# Minibinder design against chorismate mutase

The target is chorismate mutase from Hyphomicrobiales.

Target sequence: MSGRASDEFPLAPLRVEIDAVDAEIVGLLARRLGIVERVIAIKQEHGLPALLPDRVEEVVAHVREKASQGGVPPDLAETLWRAMIDWTIAYEERRLPEPRS

Starting binder sequence: SSEALEARIKALQKQISDLQIQLAMAKKAGAPKSVIKSLKRQLRAAIEELKRYEEEWGRLNGPGDPGYQRLRPIVAYLQRWLDRQ

Predicted complex (target, then binder):
């Protein structure tokens, strides 16, 4: 079934390991999105906007700190989380109501 | 310096977020229109100041700087959001 030269190299077991880790990461993203849905409900109830700029910076600072503690480059964590936050804000904007009148 | 400007930007972002929350709470509580207008004026002033810092950041670090490129859409979002309030 596998006919690629890369699948026959010593890298193949490591690629299996990475794929498994990526599946775990996606599972955690699903949990995070579920929490975002609950945040949206509260924002709808209170008329809050999708983007609160100090919270964005708080999240970035937090993940940079956790990355540093865990031996992950903080710049990598920041890059990933800012992209995810940008997507999440757009998602929230589609779900939050337009202001009346 | 960029460090001093960054600190001012962070403080202003917190001020804006606090005012956004205050405006939402005031509207939900049925606050007088004068209170709503005052909060909107404070938000407008803070967002305009943030735009001035965005422009200064661009001058200090160049138009391709990642921090500048990130800040530009935030200011634009806040301006459009306030216009809808």
């Amino acid at each position: 079934m596998s006919g690629r030269a890369s699948d026959e190299f010593p890298l193949a077991p490591l690629r299996v390991e990475i794929d498994a880790v990526d599946a775990e990461i996606v599972g955690l993203l699903a949990r995070r999105l579920g929490i975002v849905e609950r945040v949206i409900a509260i924002k709808q109830e209170h008329g809050l906007p999708a983007l609160l700029p100090d919270r964005v910076e708080e999240v970035v600072a937090h993940v940079r700190e956790k990355a540093s503690q865990g031996g992950v480059p903080p710049d990598l964590a920041e890059t990933l989380w800012r992209a995810m936050i940008d997507w999440t804000i757009a998602y929230e904007e589609r779900r939050l109501p337009e202001p009346r009148s | 310096s960029s460090e001093a400007l960054e600190a001012r930007i962070k403080a202003l972002q917190k001020q804006i977020s606090d005012l956004q929350i205050q405006l939402a709470m005031a509207k939900k509580a049925g606050a007088p229109k004068s209170v709503i207008k005052s909060l909107k004026r404070q938000l407008r002033a803070a967002i305009e100041e943030l735009k001035r810092y965005e422009e200064e950041w661009g001058r200090l670090n160049g138009p391709g700087d990642p921090g500048y490129q990130r800040l530009r859409p935030i200011v634009a979002y806040l301006q459009r959001w306030l216009d809808r309030q």

All structures and binding effects described here are computed, not measured.

## A to N at position 24, L to A at position 78, W to Y at position 81

Predicted affinity decreases sharply, and the starting binder remains the current lead. Its A24, L78 and W81 rest against target L48, P53 and P49, respectively. The mutant cannot be placed reliably, so reduced nonpolar coverage of this patch is only a plausible cause.

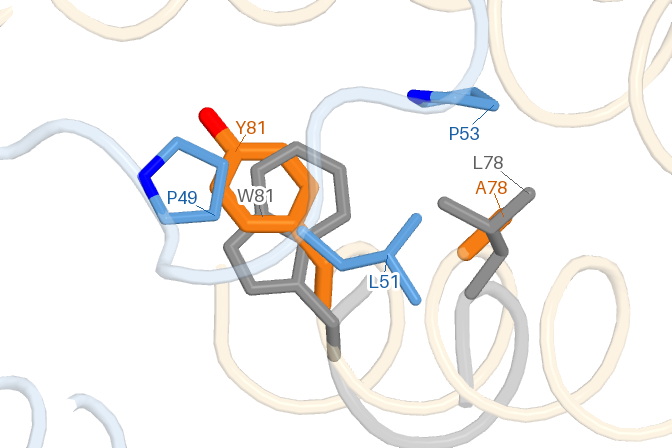
W to Y at position 81 and L to A at position 78, overlaid on the lead's pose near target P49, L51 and P53, with old side chains gray, new ones orange and target residues blue. Throughout, dashed lines are the polar contacts of just the one model drawn; the text counts only contacts that most of the models share.

## A to R at position 24, R to W at position 70, Y to A at position 77

This design shows a large decrease in predicted affinity, and its binding mode is uncertain. In the lead, binder Y77 packs against target L51 and E93 and hydrogen-bonds to E93 and the A50 and L51 backbone. Alanine cannot supply those bonds, though the bulkier residues at 24 and 70 may also contribute.

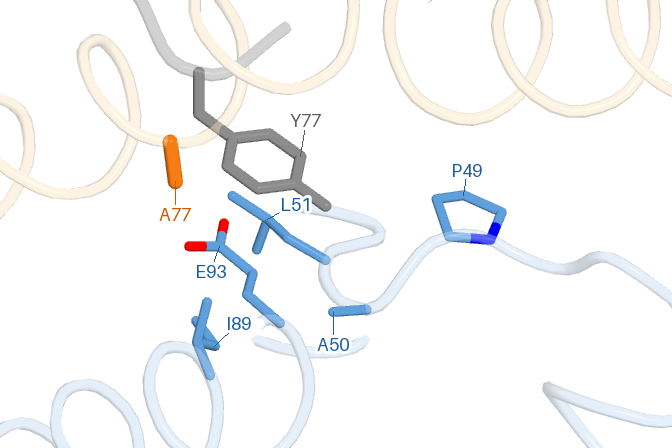
Y to A at position 77, with target A50, L51 and E93.

## S to K at position 17, K to S at position 28, W to I at position 81

Predicted affinity falls steeply, with no dependable model of the complex. The mutations replace binder S17, which hydrogen-bonds to the target D54 backbone, K28, which forms a salt bridge with target E45, and the ring covering target P49. Any of these could matter.

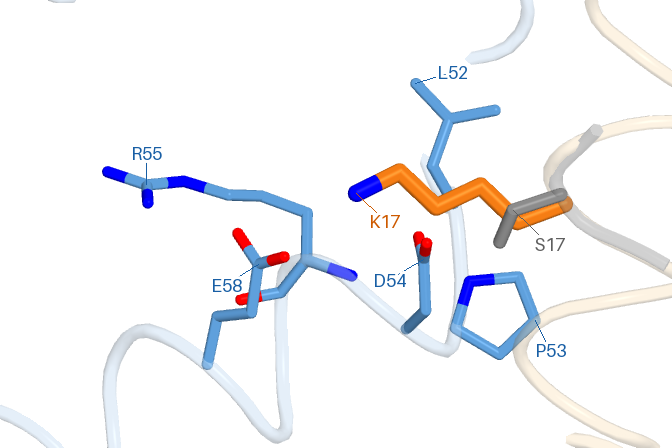
S to K at position 17, overlaid on the lead's pose near target P53, D54 and R55.

## I to Y at position 16, A to L at position 24, W to I at position 81

The result is a large decrease in predicted affinity. The binder's placement is unresolved, but larger side chains may crowd target P53 and L48, while isoleucine offers target P49 less surface than tryptophan does.

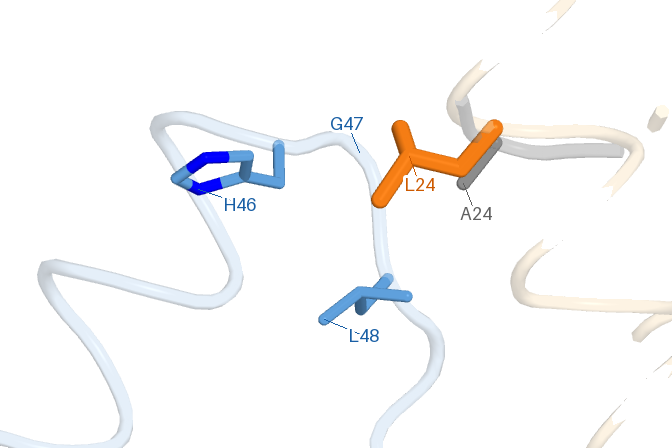
A to L at position 24, overlaid on the lead's pose near target H46, G47 and L48.

## K to E at position 14, I to F at position 16, L to A at position 78

Predicted affinity drops substantially, and no trustworthy pose emerges. Binder K14 lies against target D54, which could repel a glutamate. The other mutations reshape the binder surface that holds target P53.

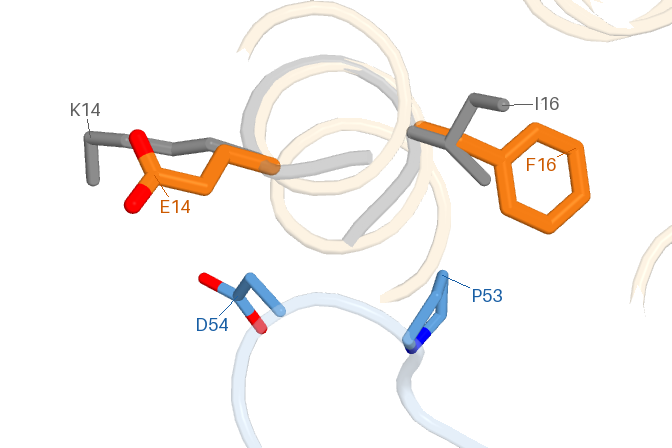
K to E at position 14 and I to F at position 16, overlaid on the lead's pose near target P53 and D54.

## A to K at position 24, R to K at position 70, R to I at position 84

This combination greatly decreases predicted affinity and leaves the pose uncertain. Binder R70 packs against target R82, and R84 only grazes target E98 and P99. Lysine may fit poorly where binder A24 meets target L48, but its effect is not isolated.

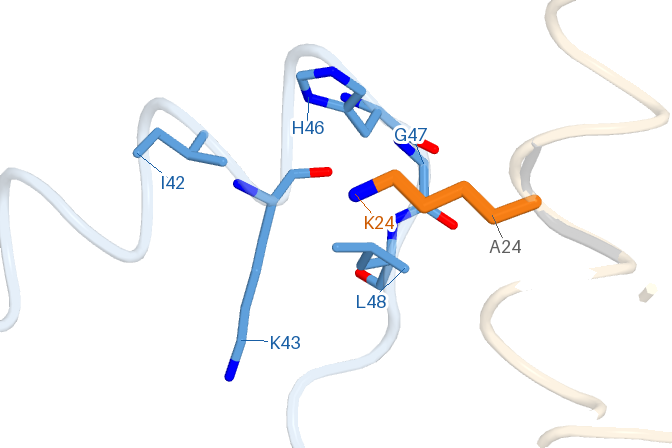
A to K at position 24, overlaid on the lead's pose near target K43, H46 and L48.

## P to K at position 73, Y to R at position 77

Predicted affinity increases, and this design becomes the current lead. Binder P73 has no lasting target contact, whereas K73 forms a salt bridge with target D86. Binder R77 gives up the tyrosine's backbone hydrogen bonds but packs against target L51 and I89 and pairs with D86 and E93.

Positive charge appears to suit this acidic face of the target helix, enough to offset binder K28 no longer packing on target H46. Removing a proline may also steady the binder's third helix.

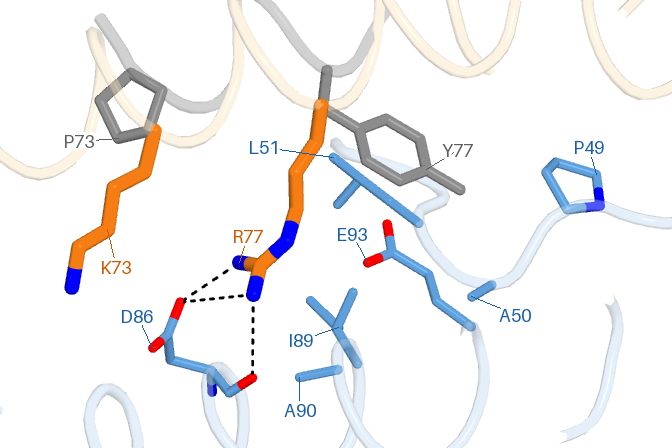
Y to R at position 77 and P to K at position 73, with target L51, D86, I89 and E93.

## K to D at position 28, I to V at position 74, R to L at position 77

Relative to the new lead, predicted affinity decreases. Binder D28 keeps a hydrogen bond to target H46, and V74 sits more firmly on target L51 than isoleucine does. Binder L77 retains L51 but loses target I89 and the salt bridges to D86 and E93, the likeliest cost.

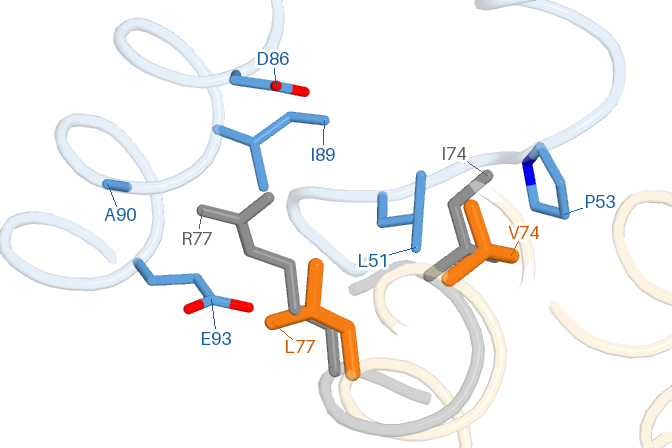
R to L at position 77 and I to V at position 74, with target L51, D86, I89 and E93.

## K to N at position 14, S to Y at position 17, Q to L at position 20

A large decrease in predicted affinity follows. Position 14 remains marginal. Binder Y17 and L20 still pack against the target but lose the hydrogen bonds that S17 makes to target D54 and Q20 makes to the target L51 backbone. Binder K73 and R77 also lose target D86. New contacts with target E45, H46 and L48 apparently cannot compensate.

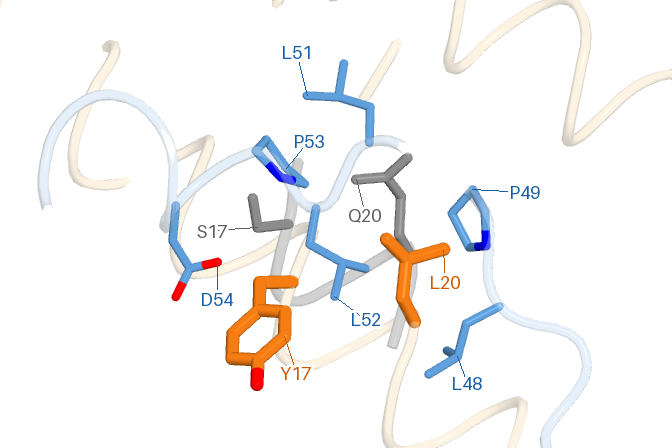
Q to L at position 20 and S to Y at position 17, with target P49, L51, L52 and D54.

## K to Q at position 14, A to G at position 24, K to V at position 73

Here predicted affinity decreases markedly. Contacts change little at position 14, and binder G24 loses a faint contact with target L48. Binder V73 cannot pair with target D86, and R77 loses its salt bridge to target E93. Weaker charge pairing is a likely factor, and glycine may also loosen the first helix.

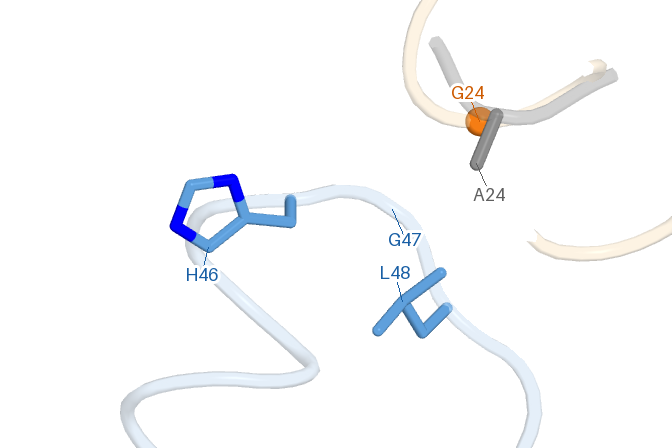
A to G at position 24, with target H46, G47 and L48.

## Q to F at position 13, M to A at position 25, R to Y at position 77

Predicted affinity increases, making this the current lead. Binder F13 packs against target E57 as well as P53, while A25 gives up only a glancing contact with target H46. Binder Y77 trades the arginine's salt bridges for hydrogen bonds to target E93 and the L51 backbone, and binder R84 now pairs with E93.

Binder I16 loses target P53, and L78 loses target L51. The phenyl ring's wider reach may outweigh these losses, but no mutation can be credited alone.

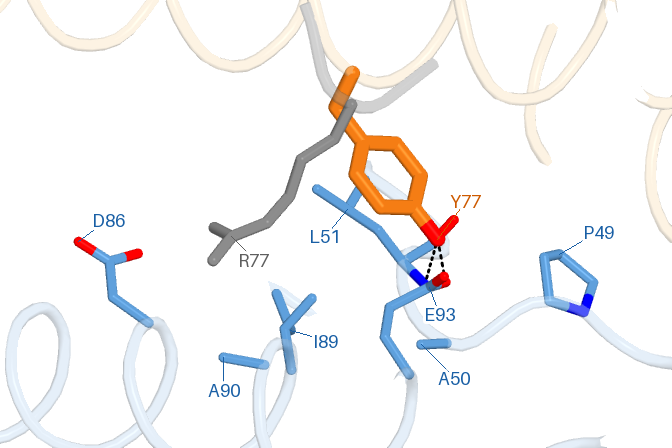
R to Y at position 77, with target L51, D86, I89 and E93.

## F to Q at position 13, R to S at position 84

This pair decreases predicted affinity. Binder Q13 keeps target P53 but loses E57, and binder S84 keeps target P99 but loses the salt bridge to E93. Either loss could account for the result.

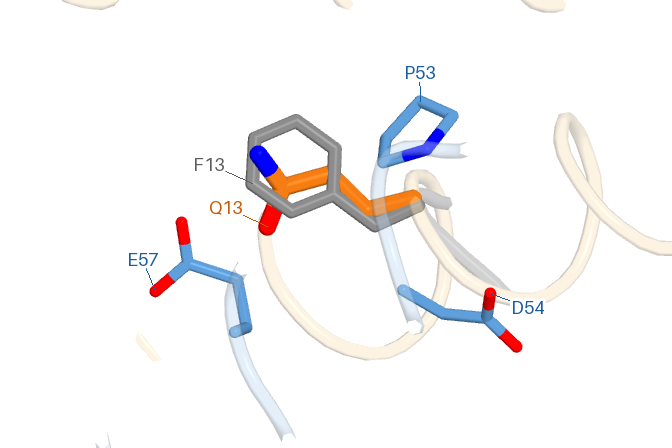
F to Q at position 13, with target P53, D54 and E57.

## G to Y at position 67, Y to R at position 77, R to Y at position 84

Predicted affinity increases, and this design takes over as the current lead. Binder R77 restores packing on target I89 and salt bridges to D86 and E93. Binder Y84 gives up the E93 pairing but lies against target E98 and P99, so the residues seem to complement each other.

Binder K28 and L78 regain packing on target H46 and L51, respectively. Position 67 has no persistent target contact before or after, so contacts reveal no role for it.

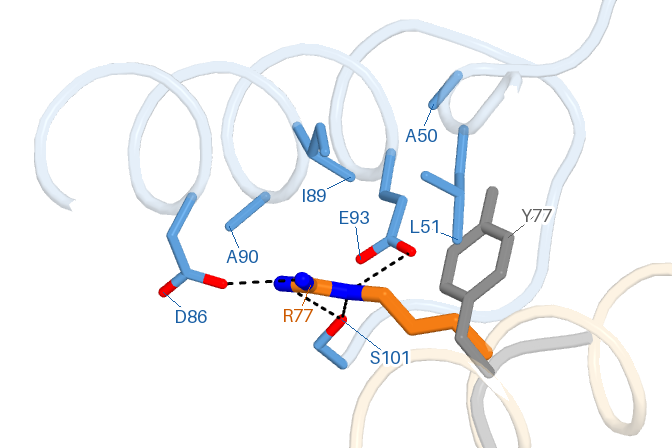
Y to R at position 77, with target L51, D86, I89 and E93.

## F to Q at position 13, R to Y at position 77, Y to A at position 84

Predicted affinity is greatly decreased. Binder Q13 loses target E57, Y77 exchanges salt bridges for hydrogen bonds, and A84 only brushes target P99. Packing by binder K28 and L78 also recedes. Since Y77 appears in an earlier improvement, its cost may depend on what occupies positions 13 and 84.

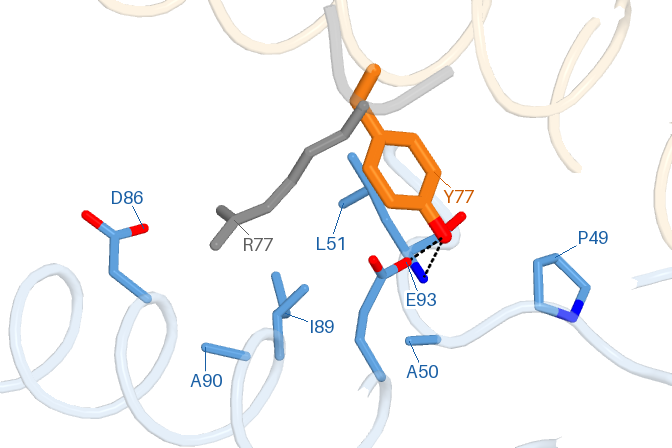
R to Y at position 77, with target L51, D86, I89 and E93.

## I to A at position 21, R to I at position 70, Y to L at position 84

The design suffers a large decrease in predicted affinity, although binder I70 removes a like-charge approach to target R82 while still packing there. Binder A21 loses a light contact with target L52, L84 no longer packs on target E98 and P99, and K28 stops packing on target H46. These losses may contribute, but the contacts do not fully explain the size of the drop.

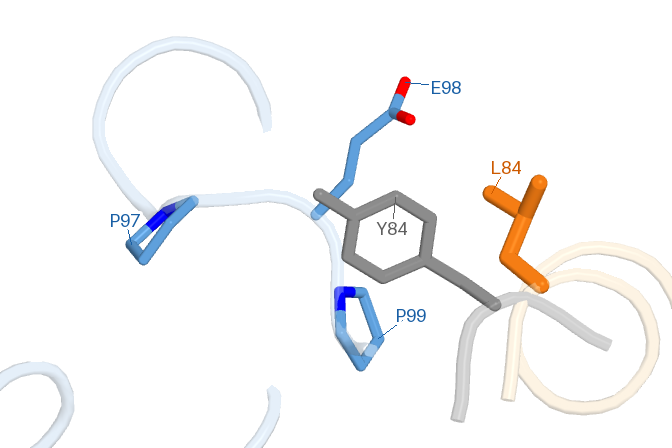
Y to L at position 84, with target P97, E98 and P99.

## F to L at position 13, Q to R at position 20, K to R at position 73

Predicted affinity decreases severely, and the complex cannot be modelled reliably. Position 73 stays positive, while position 13 loses its ring. Binder Q20 fits against target P49 and L52 while bonding to the L51 backbone, a spot where the longer, charged arginine may not fit.

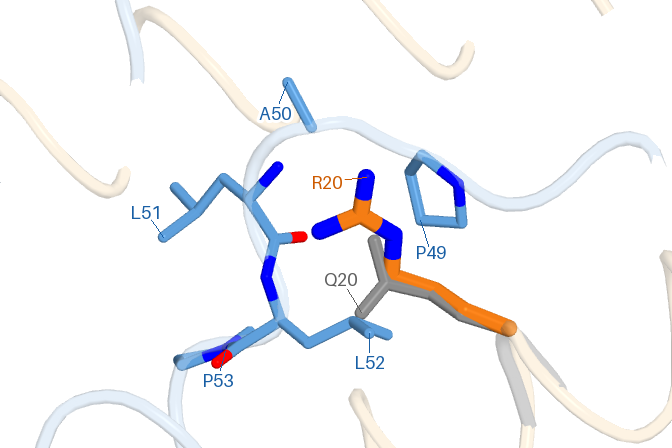
Q to R at position 20, overlaid on the lead's pose near target P49, L51 and L52.

## K to L at position 28, Y to R at position 84

Predicted affinity is essentially unchanged, and the lead stands. Binder L28 loses the hydrogen bond and packing with target H46, and R84 has no stable target contact. The contacts do not explain why these losses are tolerated.

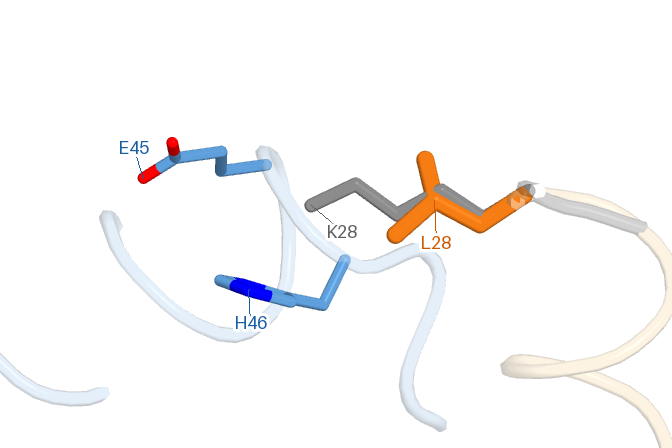
K to L at position 28, with target E45 and H46.

## Final design and what the target favors

The best design carries Q to F at position 13, M to A at 25, G to Y at 67, P to K at 73, Y to R at 77 and R to Y at 84. Its predicted affinity is far higher than the starting binder's, and its modelled interface is confident.

Final binder sequence: SSEALEARIKALFKQISDLQIQLAAAKKAGAPKSVIKSLKRQLRAAIEELKRYEEEWGRLNGPGDPYYQRLRKIVARLQRWLDYQ

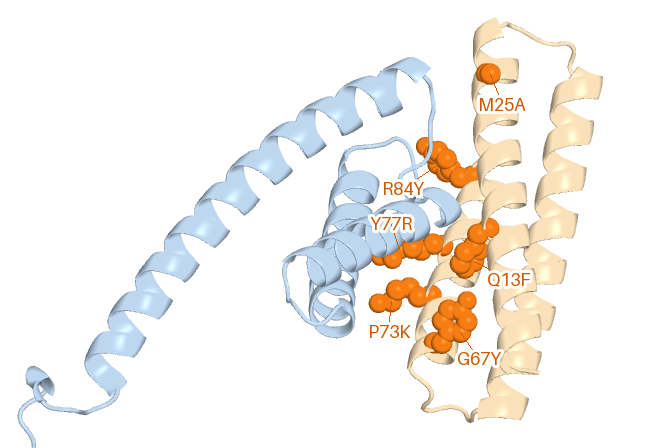
The final complex, with the target pale blue, the binder pale orange and mutated side chains as orange spheres.

Every design changes several residues, so single-position preferences are inferences. Around target P49 to E57, the predictions favor an aromatic ring at binder position 13, a small hydrogen-bonding residue at 17, glutamine at 20, and the nonpolar surfaces of L78 and W81. Facing target D86 and E93, they favor binder K73 and R77, although tyrosine at 77 also works in some combinations. Binder K28 and Y84 add contacts at the edges but can be replaced together with little predicted effect.

The predictions argue against replacing binder A24, enlarging positions 16 and 17, losing the backbone hydrogen bonds from 17 and 20, shrinking 78 or 81, or placing aliphatic residues at 73 or 77.